# Designing a minibinder against RNA polymerase subunit sigma-24

Our target is RNA polymerase subunit sigma-24 from Chloroflexota, possibly a single domain of it: MGEGVERPASDSDLISRAQSGDAEAFGELYLRYVNPIYRYIRMRVGDTQIAEDLTEMVFLRSFKSLPDYRERGHPFSAFLYRVARNMLIDHYRTKTSDVALDEADLEDGESAALEDGLIRQDRDRAILGALSSLPPDYQEVIRLRVAMALPTPIVAEWMGRSEGSVRVLLHRALKALRKKVEEVDQDQG

Our starting design is a two-helix minibinder of 67 residues: DKKKKKKLKKILKNFKKEMESVAKTENELEKSSGSSEEEKDEVYKEFMQLFREFRREIRKLNDEFDQ

Folding the sequences together gives this model.
């Protein structure tokens, strides 16, 4: 009777159980992915409350879609990412008609400074600022590989690149991010 | 570790009950076909509150056992 204890529940097992109404399985999927999904959304939306709302919407829509969900060799995180991306597209289409630069300016972390109780907001703001200063491809590969933890083959498909190109791009992007963060630390010190 | 799993199961069981209740309300609104945007917005808010409460309960559980 301890045969299942040696193997942690896979996403596939949790998905199947959640599809049959097992709240423990859905809650476990939520626990696995809520923080990565929130980080991905937070990188695209500067306002913390909006990011929390969109994150909750991702899981609500995913819950409603789960009975019809079919695995096709892609990890569950790829499904959640697709829902999150669609949420972001809808969010910006509804809020403004089509200016990405204006979205970045409006979604600056200035409003996040009004949120008491998060001592680590200065570090998050510095990392988000450094990330936003990188070339767009660098930003995207970091979001997909680090925040969403998508496997390299999936990131390659999404970006229209080879897997080798993704690996090189990620290495360069992380190096550039580290350098940018170090420049901020030196200016403060 | 077994105590944390037992409390987690209780939190998850309660979460399931609440999700089923809100889902029943949503299904009733969809069947009526005359439901207003205000009624749909209330169901949406109930789902959002459920997820926030679930996240809060999980955070409390983790703080209790990770410290």
């Amino acid at each position: 009777m301890g045969e299942g204890v040696e193997r942690p529940a896979s996403d596939s097992d949790l998905i199947s159980r959640a599809q049959s109404g097992d709240a423990e399985a859905f809650g476990e999927l939520y626990l696995r992915y809520v923080n990565p999904i929130y980080r991905y959304i937070r990188m695209r939306v500067g306002d913390t409350q909006i990011a929390e709302d969109l994150t909750e919407m991702v899981f609500l829509r995913s819950f409603k879609s789960l009975p019809d969900y079919r695995e096709r060799g892609h990890p569950f995180s790829a499904f959640l990412y697709r829902v999150a991306r669609n949420m972001l597209i809808d969010h910006y289409r509804t809020k403004t008609s089509d200016v990405a630069l204006d979205e970045a300016d409006l979604e600056d972390g200035e409003s996040a400074a009004l949120e008491d109780g998060l001592i680590r907001q200065d570090r998050d703001r510095a990392i988000l600022g450094a990330l936003s200063s990188l070339p767009p491809d660098y930003q995207e590969v970091i979001r997909l590989r680090v925040a969403m933890a998508l496997p390299t083959p999936i990131v390659a498909e999404w970006m229209g690149r080879s897997e080798g190109s993704v690996r090189v791009l990620l290495h360069r992007a992380l190096k550039a991010l580290r350098k940018k963060v170090e420049e901020v630390d030196q200016d403060q010190g | 570790d077994k105590k944390k799993k037992k409390k987690l199961k209780k939190i998850l069981k309660n979460f399931k009950k609440e999700m089923e209740s809100v889902a029943k309300t949503e299904n009733e609104l969809e069947k009526s076909s005359g439901s207003s945007e205000e009624e749909k917005d209330e169901v949406y808010k109930e789902f959002m509150q459920l997820f926030r409460e679930f996240r809060r309960e999980i955070r409390k559980l983790n703080d209790e056992f990770d410290q």

The site is mostly helical and draws on two stretches of the target, Gly21 to Leu31 and Asp53 to Lys64. It combines small residues (Ala23, Gly27), large hydrophobic ones (Phe26, Tyr30, Leu31, Met57, Phe59, Leu60, Phe63) and charged ones (including Glu24, Glu28, Glu56 and Lys64).

Every gain, loss or lack of change described here is a computed estimate rather than a measurement, as is every structure. Each round mutates the working design, meaning the best binder so far.

Round 1. We begin with alanine in place of Met19, in the binder's first helix, and histidine in place of Phe47, in its second. The starting design has no reliable position on the target, so we cannot say what either residue touches. The pair is predicted to be deleterious. The variant's position is also uncertain, though giving up hydrophobic surface is a possible cost.

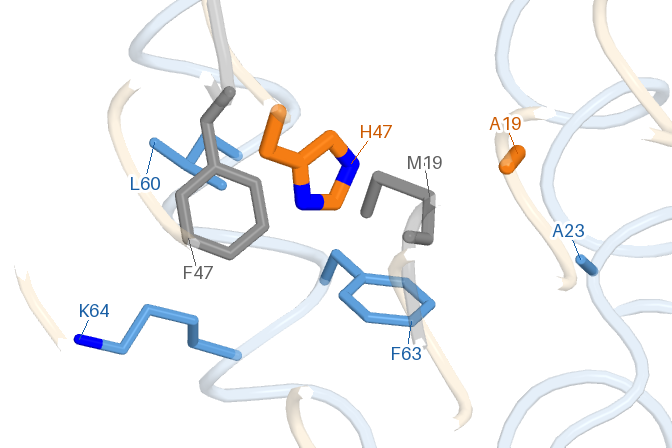
Histidine in place of Phe47 and alanine in place of Met19, with target Ala23, Leu60, Phe63 and Lys64; in close-ups, old side chains are gray, new ones orange and target residues blue. In every panel, a dashed line is a polar contact in that particular model; some don't hold up in repeat predictions, and the text doesn't count them.

Round 2. Next come asparagine in place of Arg52 and alanine in place of Arg55, both in the second helix and without known partners. The predicted effect is negative. Long, positive side chains are removed, which could matter near the target's acidic residues, but there is no dependable pose to check this against.

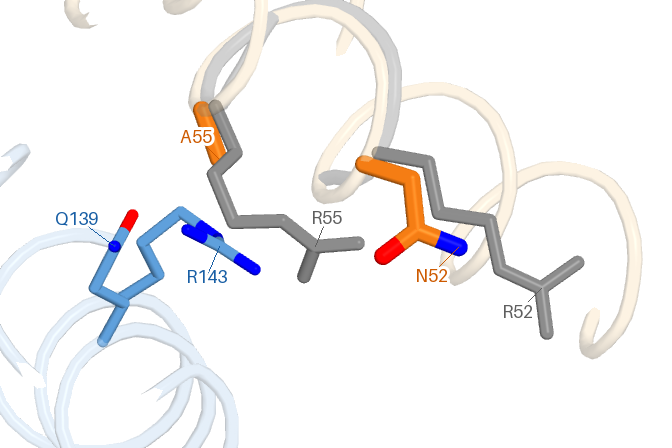
Alanine in place of Arg55 and asparagine in place of Arg52, with target Gln139 and Arg143 and the old binder laid onto the new pose.

Round 3. We put serine in place of Glu26 in the first helix and isoleucine in place of Phe51 in the second, with the original contacts unknown. The variant underperforms in silico. It sheds a charge and trades an aromatic ring for a branched side chain less suited to helices; either might be responsible.

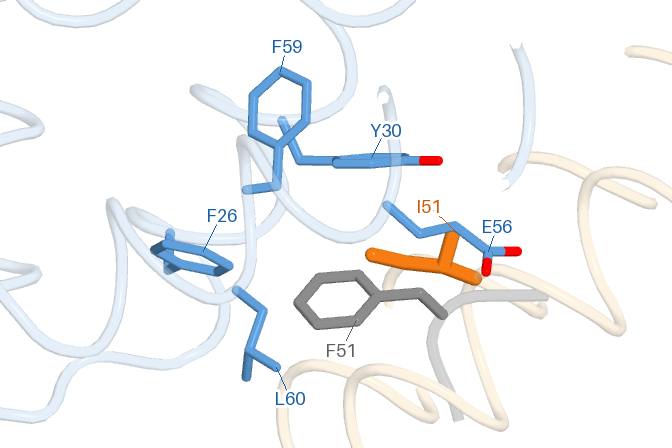
Isoleucine in place of Phe51, with target Phe26, Tyr30, Glu56, Phe59 and Leu60.

Round 4. This round tries glutamine in place of Lys9 and valine in place of Arg52, removing a positive charge from each helix. The calculation disfavors it. Neither design is placed well enough for contacts to explain why, although valine's low helix propensity may contribute.

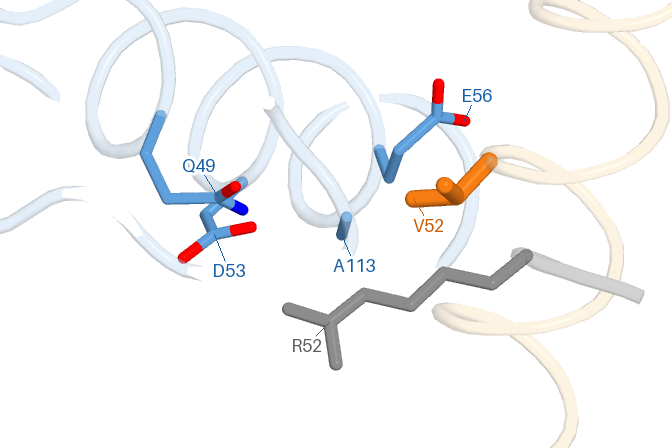
Valine in place of Arg52, with target Gln49, Asp53, Glu56 and Ala113.

Round 5. Now we have leucine in place of both Phe15 and Tyr44, an aromatic residue from each helix, neither with assigned contacts. The result is a predicted loss. Leucine is hydrophobic and comfortable in a helix, so perhaps ring size or shape matters at one or both positions.

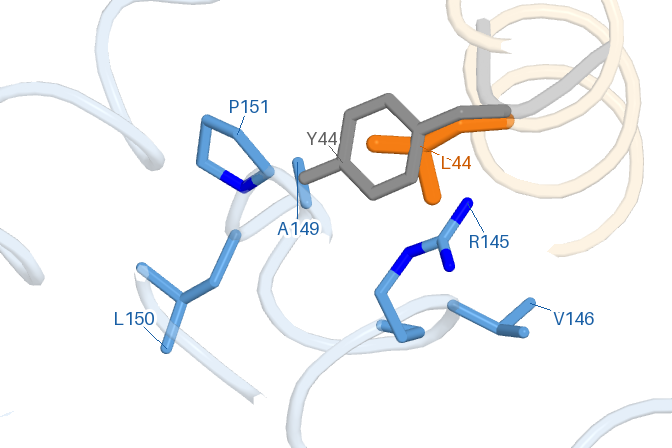
Leucine in place of Tyr44, with target Arg145, Val146, Ala149, Leu150 and Pro151 and the old binder overlaid on the new pose.

Round 6. Take glycine in place of Phe51 and leucine in place of Arg55, a turn apart on the second helix. These mutations are predicted to be deleterious. The interface stays unresolved, but glycine removes a whole side chain and tends to loosen a helix, which is one plausible cause.

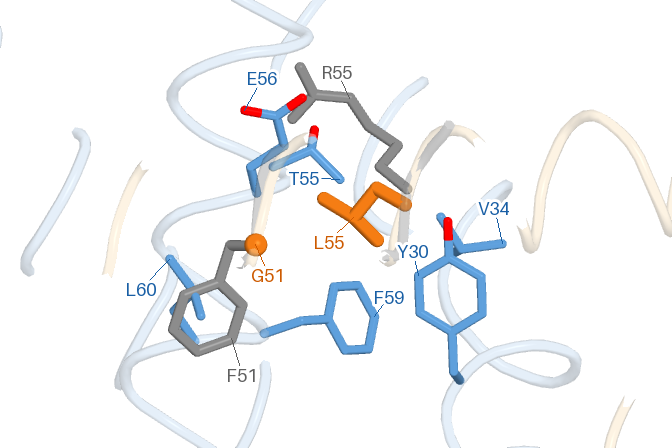
Leucine in place of Arg55 and glycine in place of Phe51, binders superimposed, with target Tyr30, Glu56, Phe59 and Leu60.

Round 7. Here leucine in place of Lys9 makes a first-helix position hydrophobic, while glutamine in place of Phe51 makes a second-helix position polar. The predicted effect is negative. No trustworthy pose emerges, so we cannot trace it to any contact.

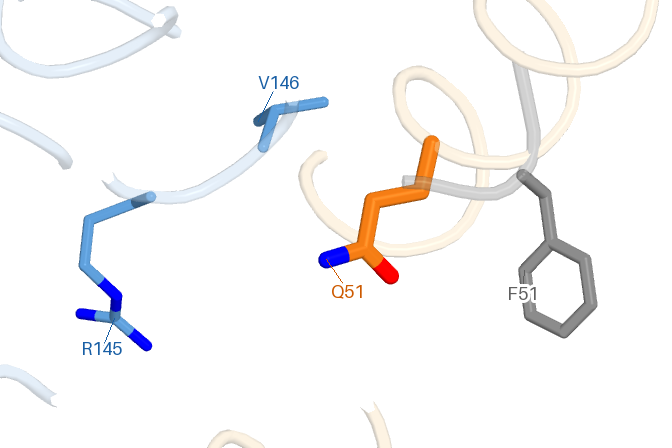
Glutamine in place of Phe51, binders superimposed, with target Arg145 and Val146.

Round 8. We try glutamate in place of Met19 in the first helix and tyrosine in place of Arg52 in the second, again with no established partners. This underperforms the working design in silico. The binding geometry remains unclear; a charge at a formerly hydrophobic position could be costly, but the mutations are not separated.

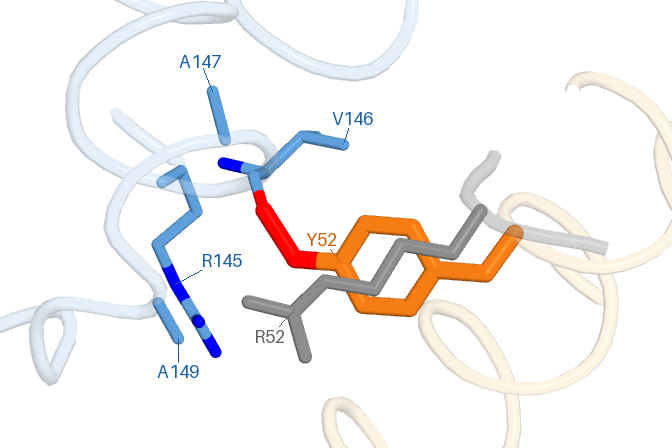
Tyrosine in place of Arg52, binders superimposed, with target Arg145, Val146, Ala147 and Ala149.

Round 9. Asparagine in place of Glu20 removes an acid from the first helix, and lysine in place of Arg55 keeps a positive charge on the second. The pair is disfavored by the calculation. Contacts offer no explanation, though asparagine generally supports a helix less well than glutamate.

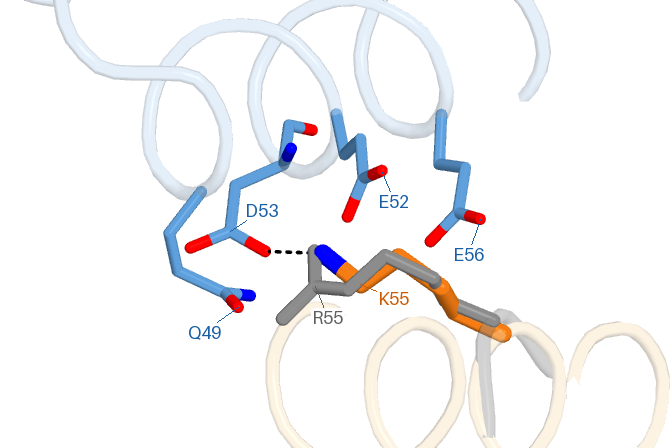
Lysine in place of Arg55, binders superimposed, with target Gln49, Glu52, Asp53 and Glu56.

Round 10. On adjacent turns of the second helix, we put glutamate in place of Phe54 and threonine in place of Ile58, whose partners are undetermined. We get a predicted loss. Making this hydrophobic patch polar may weaken packing, either within the binder or against the target.

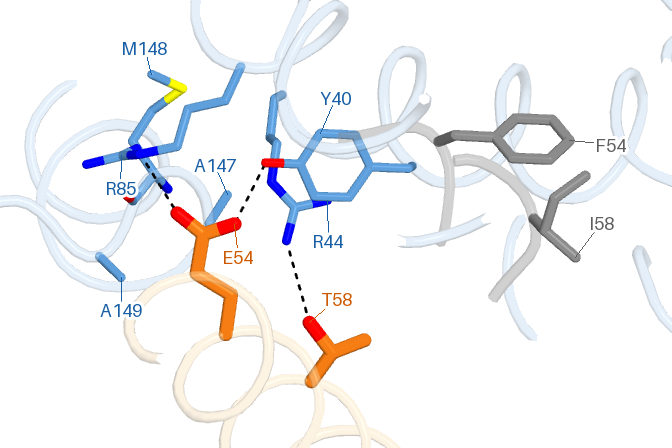
Glutamate in place of Phe54 and threonine in place of Ile58, binders superimposed, with target Tyr40, Arg44, Arg85 and Met148.

Round 11. Tyrosine in place of Phe51 and tryptophan in place of Phe54 keep both second-helix positions aromatic, adding a hydroxyl and a larger ring. The combination is predicted to be deleterious. We have no reliable contacts before or after, but aromatic character alone seems insufficient at one or both positions.

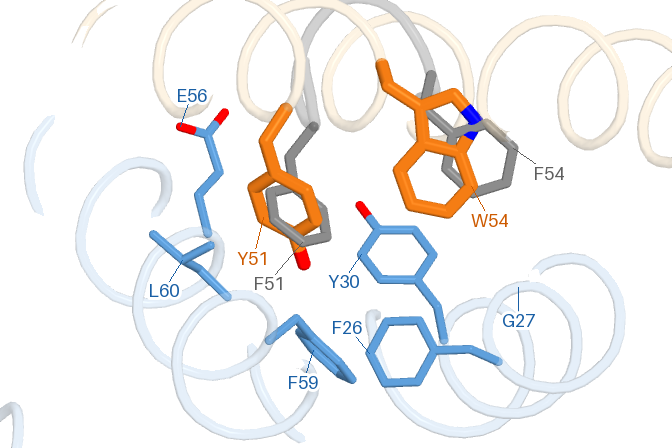
Tyrosine in place of Phe51 and tryptophan in place of Phe54, with target Phe26, Gly27, Tyr30, Glu56, Phe59 and Leu60.

Round 12. Toward the end of the second helix, we try methionine in place of Ile58 and glutamate in place of Asp63, each keeping its chemical class. The predicted effect is negative, for reasons the uncertain poses do not reveal. Our working design is still the starting sequence.

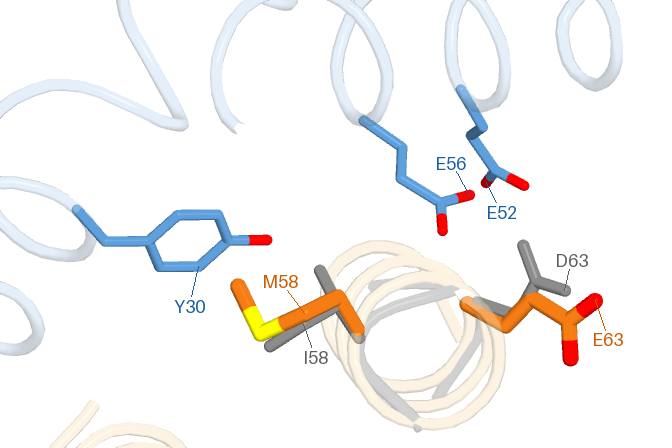
Methionine in place of Ile58 and glutamate in place of Asp63, binders superimposed, with target Tyr30, Glu52 and Glu56.

Round 13. We put tyrosine in place of Lys16 in the first helix and methionine in place of Glu46 in the second, replacing charged residues with no known partners. The result is a large predicted gain, and the binder now takes a well-defined position. Its Tyr16 rests against target Ala23 and Phe63, while its Met46 makes no consistent contact. The ring plausibly anchors the helix on a hydrophobic patch that suits lysine poorly, but methionine may help indirectly, so neither gets sole credit. Both enter the working design.

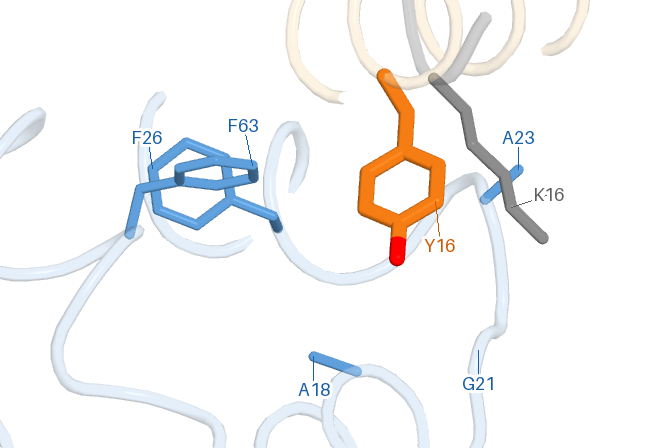
Tyrosine in place of Lys16, with target Ala18, Gly21, Ala23, Phe26 and Phe63.

Round 14. Next are tryptophan in place of Tyr16, which touches target Ala23 and Phe63, and lysine in place of Phe54, which lies against target Gly27, Tyr30 and Leu31. The calculation strongly disfavors this variant, and it can no longer be placed reliably. Tryptophan may be too bulky, lysine may bring a charge onto a nonpolar surface, or both. We keep neither.

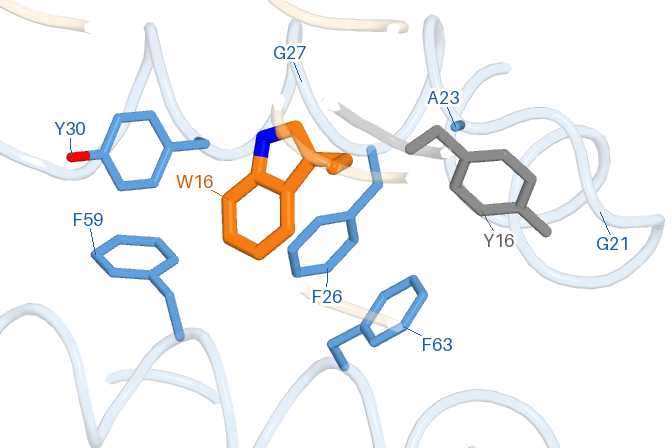
Tryptophan in place of Tyr16, with target Gly21, Ala23, Phe26, Gly27, Tyr30, Phe59 and Phe63.

Round 15. In the second helix, we try glutamate in place of Met48 and tryptophan in place of Phe51. The methionine contacts target Glu56 and Leu60; the phenylalanine nestles among target Tyr30, Glu56, Phe59 and Leu60. The predicted loss is large, and the defined pose disappears. The new glutamate could be repelled by target Glu56, and tryptophan could overfill the space that phenylalanine occupies. The working design stands.

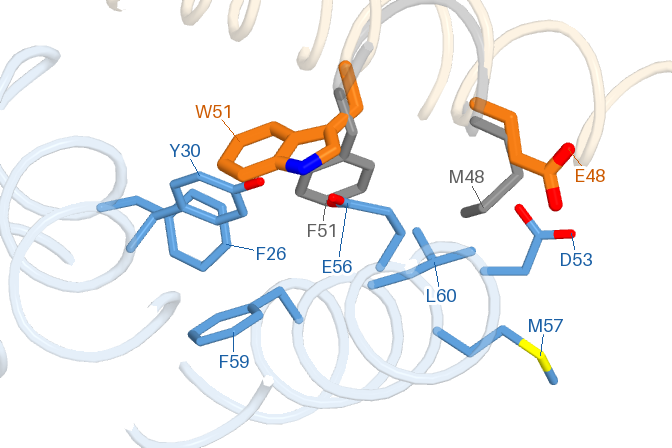
Tryptophan in place of Phe51 and glutamate in place of Met48, laid onto the earlier design's pose, with target Tyr30, Glu56, Met57, Phe59 and Leu60.

Round 16. Now consider arginine in place of Leu8 in the first helix and alanine in place of Glu42 in the second. The leucine only grazes target Leu31, and the glutamate has no lasting partner. This variant outperforms the working design in silico. Binder Arg8 forms a salt bridge with target Glu28, while Ala42 makes no steady contact; elsewhere, binder Arg55 loses its salt bridge to target Glu52. Trading a marginal hydrophobic contact for a charge pair is a likely benefit, although alanine may also stabilize its helix. We carry both mutations forward.

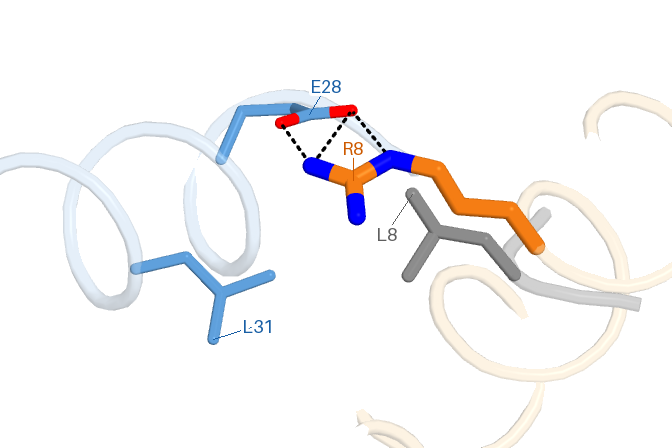
Arginine in place of Leu8, with target Glu28 and Leu31.

Round 17. We put lysine in place of both Glu18 and Arg55. The glutamate, in the first helix, has no regular contact with the target. The arginine, in the second, packs against and hydrogen-bonds to target Tyr30 and forms a salt bridge with target Glu56. The pair is predicted to be roughly neutral. Binder Lys18 finds no stable partner, and Lys55 keeps the packing and salt bridge without the hydrogen bond, suggesting that this bond is dispensable here. The same lysine was part of a predicted loss in round 9, but with a different companion mutation and background. The working design stays as it is.

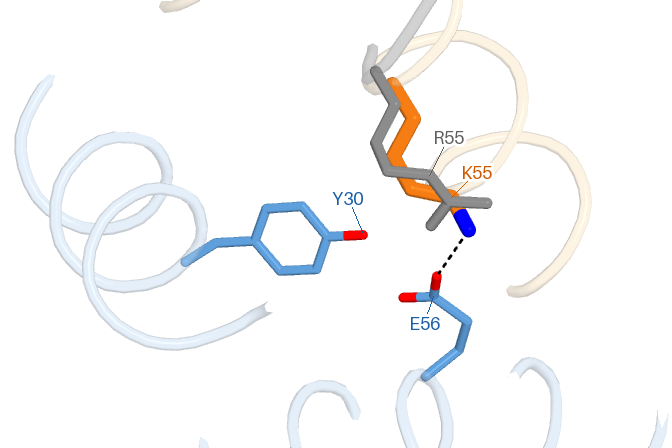
Lysine in place of Arg55, with target Tyr30 and Glu56.

The best design overall comes from round 16 and carries Arg8, Tyr16, Ala42 and Met46. It far outperforms the start in silico, and its interface is predicted with confidence.

Here is its sequence: DKKKKKKRKKILKNFYKEMESVAKTENELEKSSGSSEEEKDAVYKMFMQLFREFRREIRKLNDEFDQ

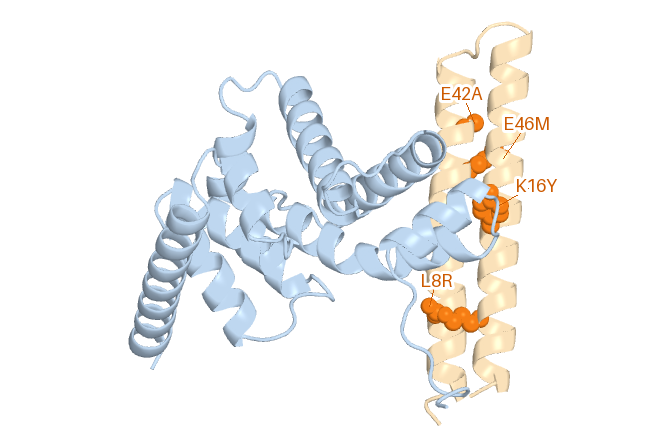
The whole final complex, with the target pale blue, the binder pale orange and the side chains that differ from the start as orange spheres.

So what does this target want? The predictions favor a hydrophobic face, rich in aromatic rings, spread across both binder helices. On the first, Tyr16 covers target Ala23 and Phe63, Met19 also meets Phe63, and Leu12 and Phe15 lie over target Gly27. On the second, Phe51 sits among target Phe26, Tyr30, Glu56, Phe59 and Leu60. To one side, binder Phe54 and Ile58 cover target Leu31; to the other, binder Phe47 and Met48 meet target Leu60, and binder Tyr44 meets target Met57.

Around that face, the predictions favor complementary charges: binder Arg8 for target Glu28, arginine or lysine at binder position 55 for target Glu56, and binder Glu26 for target Lys64. They disfavor variants that put charge at hydrophobic positions 19, 48 or 54, or that replace Phe51 or Phe54, even with other aromatics. Since the mutations all come in pairs, these preferences are inferences, but the calculations point toward preserving the shape of the hydrophobic face and matching the charges at its rim.